The target, a Bacterial toxin 50 domain-containing protein from Pseudomonadaceae, had this sequence: MAQQSKNSGLLQTIPKDFPEVSTKISQRQNRHTAGTQQLEERGSVGFVNSVSDAQKVLDAYHSGQVKILGKNGQGFPVVKFEGVTGTNVNLGVGITDQPTNVFVIKGTKKPSIVPTNPNWSQK

The starting antibody Fv had these sequences: VH: QITLKESGPTLVKPTQTLTLTCTVSGFSLTEHEVNWIRQPPGKALEWLGVIYGNGKKIYNAAFMSRLTITKDNSKNQVVLTMNNMDPVDTATYYCARTDPELGIFAFDYWGQGTLVTVSS VL: DIQMTQSPSSLSASVGDRVTITCKASQDIIDDLAWYQQKPGKAPKLLIYDADLRFTGVPDRFSGSGYGTDFTFTISSLQPEDIATYFCQQYYRNPRTFGQGTKLEIK

In silico complex, binder last:
Amino acid sequence: MAQQSKNSGLLQTIPKDFPEVSTKISQRQNRHTAGTQQLEERGSVGFVNSVSDAQKVLDAYHSGQVKILGKNGQGFPVVKFEGVTGTNVNLGVGITDQPTNVFVIKGTKKPSIVPTNPNWSQK
Amino acid sequence: QITLKESGPTLVKPTQTLTLTCTVSGFSLTEHEVNWIRQPPGKALEWLGVIYGNGKKIYNAAFMSRLTITKDNSKNQVVLTMNNMDPVDTATYYCARTDPELGIFAFDYWGQGTLVTVSS
Amino acid sequence: DIQMTQSPSSLSASVGDRVTITCKASQDIIDDLAWYQQKPGKAPKLLIYDADLRFTGVPDRFSGSGYGTDFTFTISSLQPEDIATYFCQQYYRNPRTFGQGTKLEIK
Repeated sequence: MAQQSKNSGLLQTIPKDFPEVSTKISQRQNRHTAGTQQLEERGSVGFVNSVSDAQKVLDAYHSGQVKILGKNGQGFPVVKFEGVTGTNVNLGVGITDQPTNVFVIKGTKKPSIVPTNPNWSQK
Repeated sequence: QITLKESGPTLVKPTQTLTLTCTVSGFSLTEHEVNWIRQPPGKALEWLGVIYGNGKKIYNAAFMSRLTITKDNSKNQVVLTMNNMDPVDTATYYCARTDPELGIFAFDYWGQGTLVTVSS
Repeated sequence: DIQMTQSPSSLSASVGDRVTITCKASQDIIDDLAWYQQKPGKAPKLLIYDADLRFTGVPDRFSGSGYGTDFTFTISSLQPEDIATYFCQQYYRNPRTFGQGTKLEIK
């Protein structure tokens, strides 16, 4: 399987050891979308302003328009995309509304976009 | 290696206060949430409450009148205090964590548990 | 409180069999559901979270599915070491609640 993506201007090829992710944002996105009951009840988590913003990130991933930073501890891709700003939340370190262009692509068949630490780096 | 371990008394008399300590290793209490769960013999698990990285606490309403959770981040310890114990509180008590940074809100690591018997 | 009802309460199967356990929530929990394995005398271990995501290190034979109120846990090819009680758990709303468990035996 060859997924294609390019960083810094055009397309970046998605590495072969990355998971195959569906092209459509799932209803799981409601857990990470502003104004939803699911986000309000979950609390303490990063969010995007709309499902449309999440879809833009996912589309950019599939079309090679993100910078791929690596995979997190669960093997989910972590990407940077300047076209969307989300909000990172990490109550453990006092972060409640930190802007970020760095996102985790969580899941494969039912993907969702989770904003994360703007200074995230592969460990 | 991530570990949690419960310690405290295994026998408590009715009306007494139970104090259990969860000692953690391999992760920071400022970055992870620690929960207390119990399992009465032969029955389903019951969630008691959680303490967040910043010290905020949420308790199960069924227990909140007699339940306190505290922590000491520097000692890697989370403490459960439950007042006015009754024989129906006999159970194995577990501590377990969640990982908000990875988005895992299930309990990814558990302590081995400690059986607390409440009898006269 | 959201009630979690598992079926069956006990199950006996042979090595190599496909095993299916179900869990029903009393109200919509979307996919905020986990499956745990608990061996006799031991703490639960997380197998599946978010209904269908395998936790790190969990063998491929374990899988989950479902959305809303009806959830399924599957062992594709039962192994001798899979003797355990299996629990579902919702985390959509507090208090977090667990199914009563399914005891799985080999035979």

The site combined a charged helical face (R28, R31, E41, R42) with strands bearing N72, F76 and K106 and loops bearing Q74, L91 and G92. In the starting design, light-chain aspartates met the basic residues, while CDR-H3 of the heavy chain lay against R42, N72 and Q74. Antibody residues are marked HC (heavy chain) or LC (light chain) and numbered sequentially along each chain; unmarked residues belong to the target. Every structure and binding effect described here was predicted by computation rather than measured.

The first design combined E to N at HC position 101 with Y to I at LC position 49, replacing residues hydrogen-bonded to T116 and Q74, respectively. It was expected to bind about as well as the start, which was retained. The antibody shifted: HC N101 bonded to N90, LC I49 grazed F76 and K106, and several CDR-H3 contacts disappeared. New interactions, including a salt bridge from HC E31 to K123, may have offset the losses.

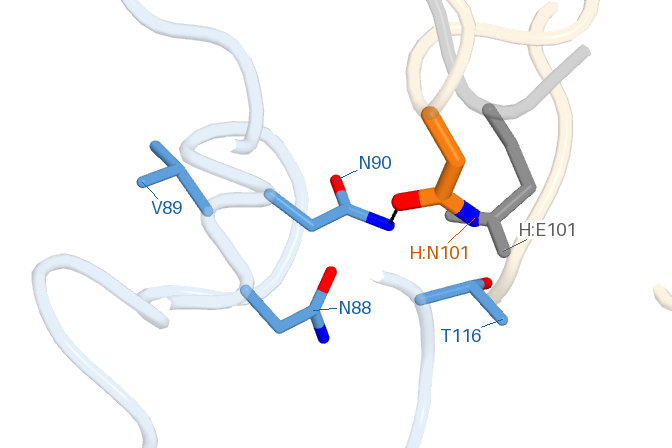
E to N at HC position 101, with the old side chain gray, the new one orange and target residues, including N90 and T116, blue. Each close-up shows one of several predicted models, with close polar atoms joined by dashes; the text goes by what most predictions agree on, which may be fewer bonds.

The next design paired F to D at LC position 55, which had brushed Q74, with N to D at LC position 94, which had no lasting contact. It was expected to be a stronger binder, and both substitutions were carried forward. Neither aspartate held a steady contact, and LC T56 lost its hydrogen bond to Q74, so the contacts did not explain the gain.

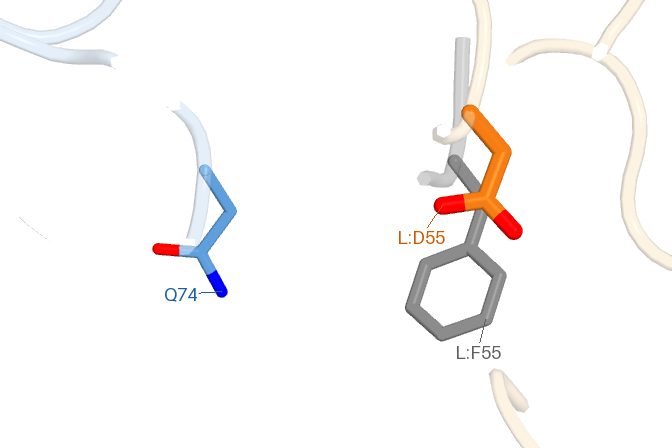
F to D at LC position 55, shown with Q74.

D to Y at HC position 99 was then tried with L to R at LC position 53. The aspartate had no stable target partner, and the leucine lightly touched R28, F76 and G107. This design was expected to be a far weaker binder than the best design so far. HC Y99 packed against Q74 and bonded to it, while LC R53 lay against F76 and K106. Repulsion between that arginine and nearby R28 and K106 was a plausible cause, although neither substitution was tested alone.

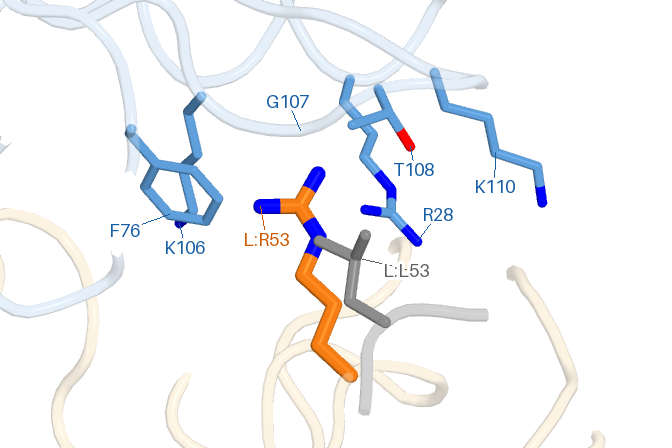
L to R at LC position 53, among R28, F76 and K106.

D to P at LC position 52 replaced an aspartate in marginal contact with R28 and K110. A weaker binder was expected, and the substitution was dropped. Proline rested against R28, but probably could not make up for removing a negative charge beside these basic residues.

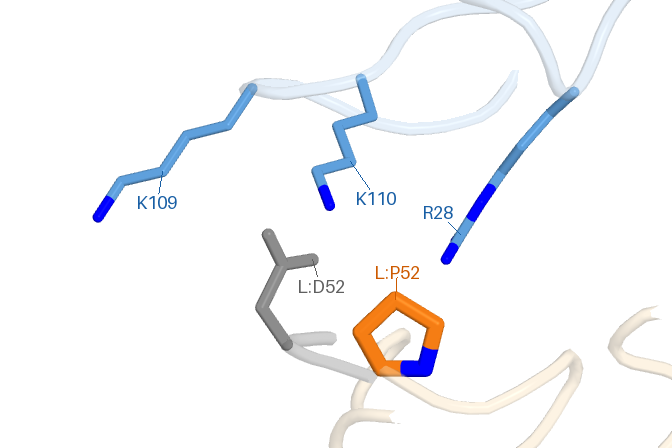
D to P at LC position 52, with R28, K109 and K110.

N to D at HC position 54 altered a CDR-H2 residue that skimmed L91 and G92. Predicted binding was essentially unchanged, so asparagine stayed. The aspartate packed against L91, a nonpolar neighbour that presumably offered its charge nothing.

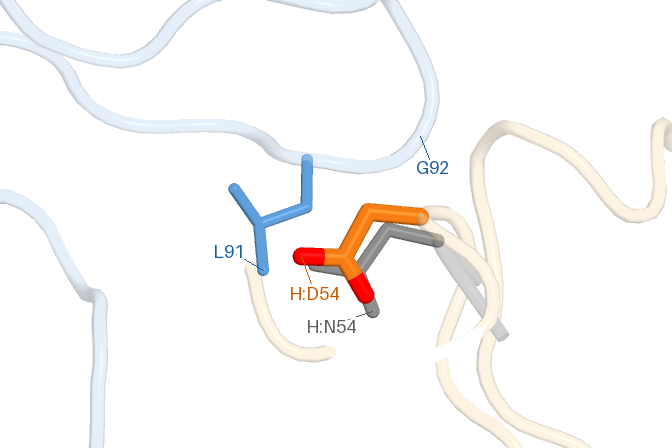
N to D at HC position 54, beside L91 and G92.

F to A at HC position 105 removed a ring that lay against R42. The design was expected to be a comparable binder and was not adopted. Alanine scarcely reached R42, suggesting that the ring's packing contributed little.

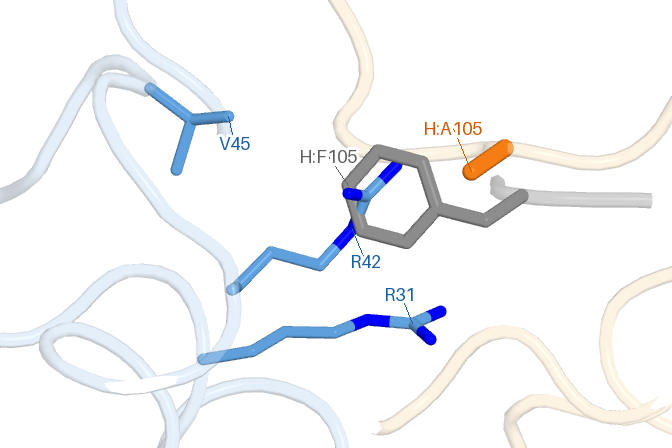
F to A at HC position 105, with R31, R42 and V45.

G to D at HC position 103 added a side chain where glycine had only grazed V45 and K106. The result was expected to be a far stronger binder and became the best design so far. The aspartate formed a hydrogen bond to H32 and both a salt bridge and a backbone hydrogen bond with K106; elsewhere, LC T56 regained its bond to Q74. The carboxylate probably supplied a partner for polar groups that glycine could not satisfy.

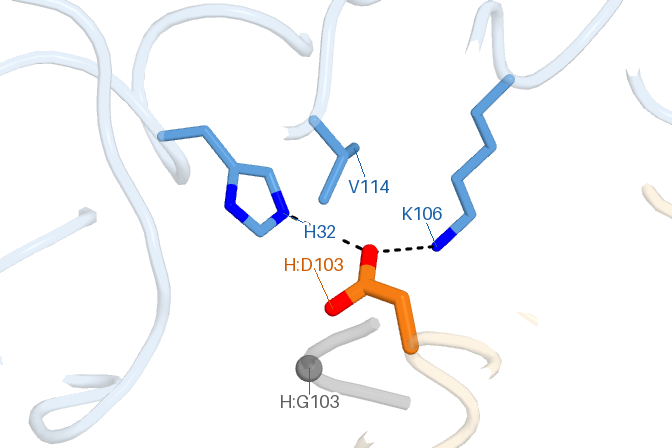
G to D at HC position 103, with H32, K106 and V114, the old binder laid onto the new pose.

On this background, E to D at HC position 31 accompanied Y to N at LC position 49. The glutamate had no persistent contact, whereas the tyrosine packed against Q74 and hydrogen-bonded to it. The pair was expected to give a much weaker binder and was discarded. HC D31 just reached G92, LC N49 held no steady contact, and LC T56 lost a bond to the G73 backbone. Loss of the tyrosine seemed the likelier cause, though this design did not isolate it.

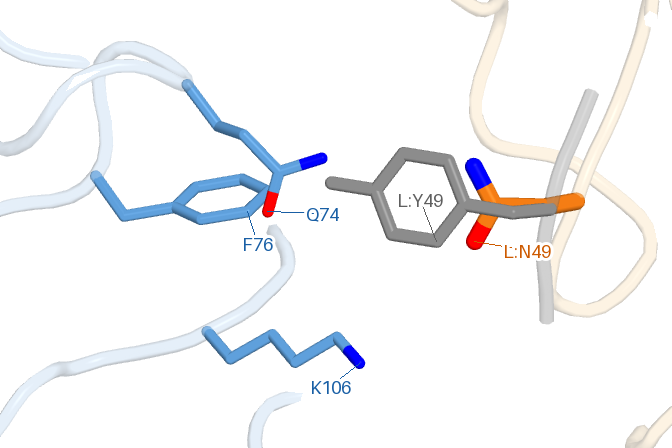
Y to N at LC position 49, with Q74, F76 and K106.

D to F at LC position 55 restored the starting residue in place of an aspartate that by now bonded to Q74. Binding was expected to remain about the same, and aspartate was kept. Phenylalanine packed against Q74, apparently an even exchange. The earlier paired gain may therefore have owed more to LC D94, although the background had since changed.

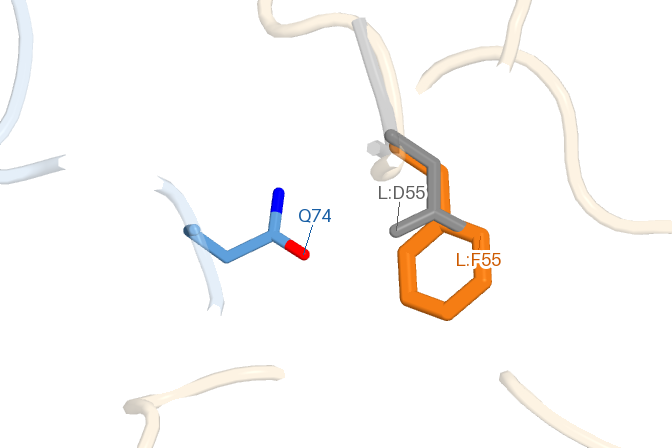
D to F at LC position 55, beside Q74.

Y to L at LC position 49, made alone, removed the ring and hydroxyl that engaged Q74. This design was expected to be a far weaker binder. Leucine only brushed K106, and LC T56 again lost its bond to G73, while CDR-H2 gained contacts with G92. The tyrosine probably anchored this pose at Q74. Its replacement by isoleucine may have been tolerated earlier because that design had a different background and a shifted pose.

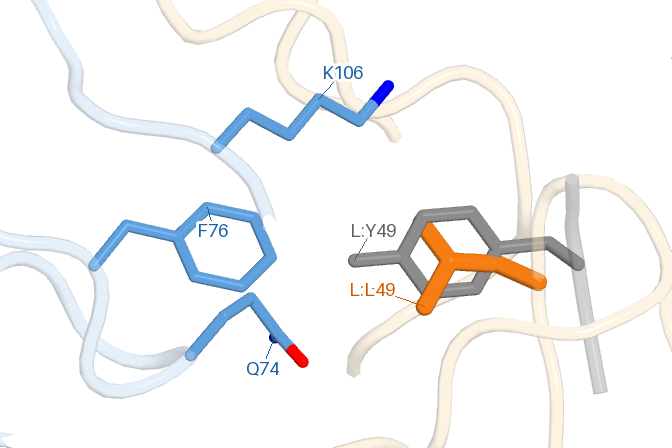
Y to L at LC position 49, with Q74, F76 and K106.

I to L at LC position 30 reshaped a side chain resting on Q38. The design was expected to be neither a stronger nor a weaker binder, and isoleucine remained. Leucine made the same contact, so either branching pattern appeared to fit.

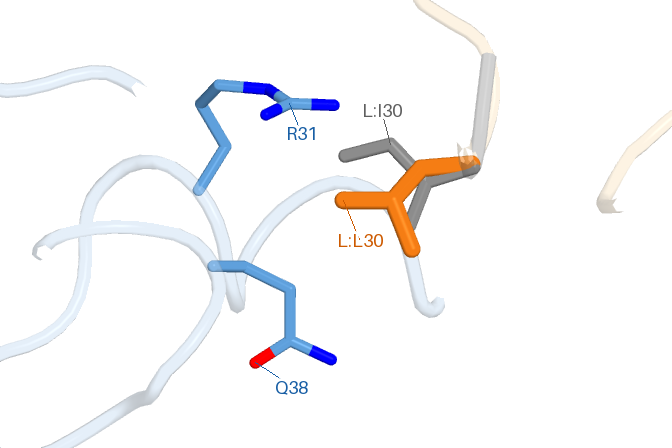
I to L at LC position 30, near R31 and Q38.

E to Y at HC position 101 replaced a glutamate then hydrogen-bonded to N90 and T116. A weaker binder was expected, so glutamate was retained. Tyrosine gave up those partners for a bond to W120. Since asparagine had reached N90 in the first design, a smaller polar side chain may have suited this spot better than a bulky ring.

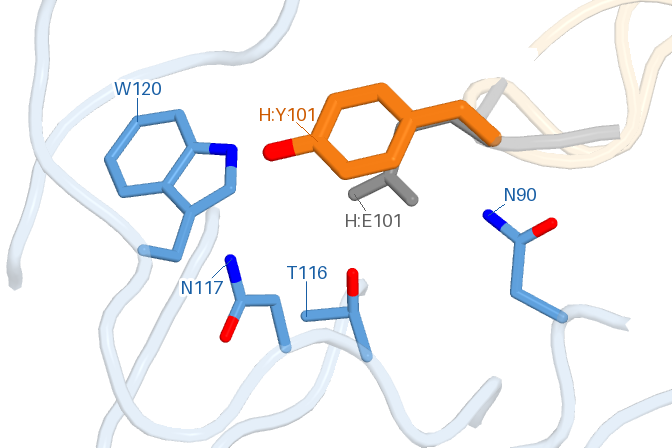
E to Y at HC position 101, with N90, T116 and W120.

D to N at HC position 103 neutralized the residue that engaged H32 and K106 while preserving its size. It was expected to yield a far weaker binder than the best design so far. Asparagine kept the backbone bond to K106 but lost the salt bridge and the bond to H32. Together with the glycine comparison, this pointed to the charged carboxylate as the important feature.

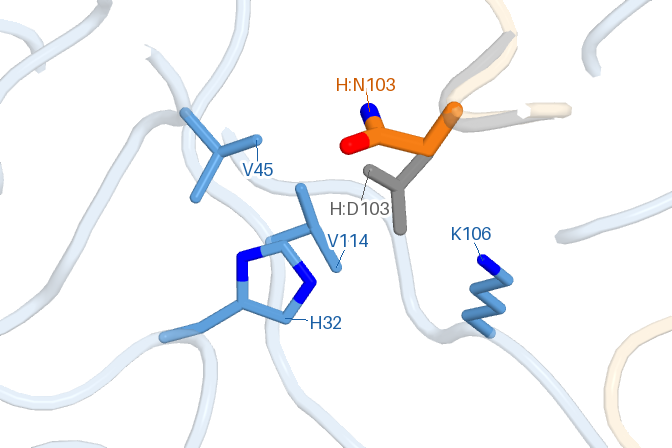
D to N at HC position 103, with H32, V45 and K106.

D to Q at LC position 52 replaced an aspartate that now formed salt bridges with R28 and K110. The design was expected to be a weaker binder and was set aside. Glutamine made only glancing contact with R28. Because flexible glutamine and rigid proline both fell short, the missing charge was the simplest explanation.

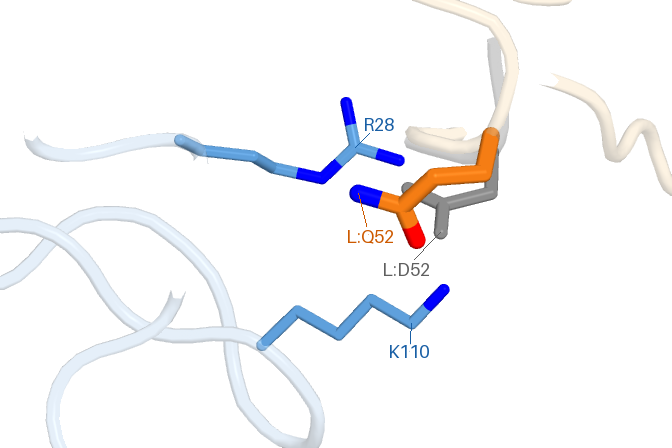
D to Q at LC position 52, with R28 and K110.

Y to W at HC position 52 enlarged an aromatic residue that had no consistent target contact. This design was expected to be a stronger binder and was kept. Tryptophan packed against L91 and G92, probably because its larger ring could reach that loop. This apparently outweighed the loss of HC N54 packing against L91, the LC D50 backbone bond to R28 and the LC D52 salt bridge to K110.

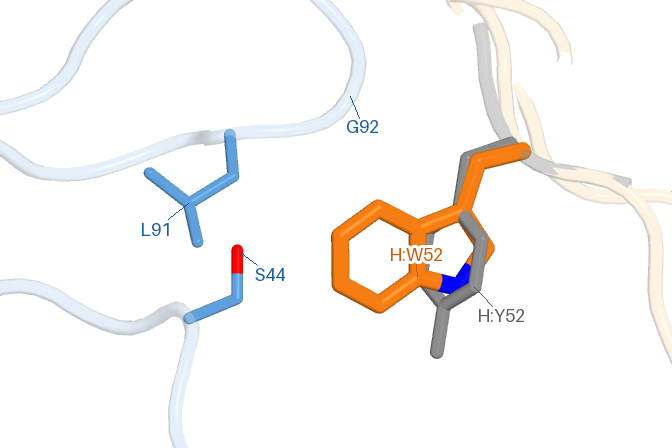
Y to W at HC position 52, with S44, L91 and G92.

That design was the best overall. Carrying HC W52, HC D103, LC D55 and LC D94, it had a confidently modelled interface and was expected to be a far stronger binder than the start.

Its sequences were: VH: QITLKESGPTLVKPTQTLTLTCTVSGFSLTEHEVNWIRQPPGKALEWLGVIWGNGKKIYNAAFMSRLTITKDNSKNQVVLTMNNMDPVDTATYYCARTDPELDIFAFDYWGQGTLVTVSS VL: DIQMTQSPSSLSASVGDRVTITCKASQDIIDDLAWYQQKPGKAPKLLIYDADLRDTGVPDRFSGSGYGTDFTFTISSLQPEDIATYFCQQYYRDPRTFGQGTKLEIK

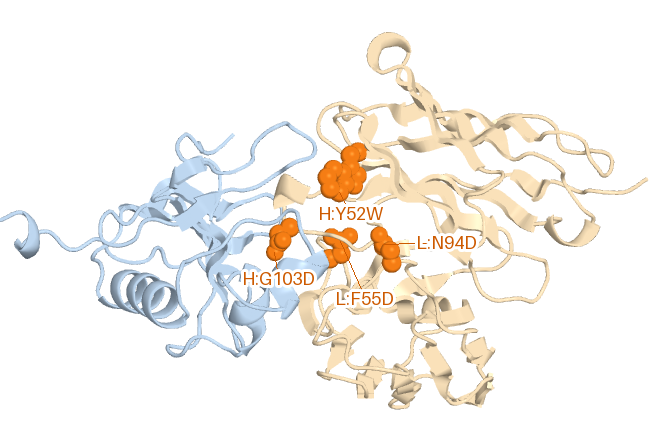
The whole final complex, with the target pale blue, the binder pale orange and side chains that differ from the start as orange spheres.

Overall, the predictions favored acidic side chains facing the target's basic residues, above all aspartate at HC 103 for H32 and K106, and also at LC 52 for R28. LC D31, LC D32 and LC D50 extended this charge pairing but were never varied. The target's loops were best met by aromatic residues, with framework tyrosine at LC 49 against Q74 and tryptophan at HC 52 against L91 and G92, while glutamate at HC 101 suited T116. HC 54, HC 105, LC 30 and LC 55 tolerated the alternatives tried. The predictions argued against neutral residues at HC 103 or LC 52, a smaller side chain at LC 49 in this pose, tyrosine at HC 101 and, less certainly, positive charge beside R28 and K106.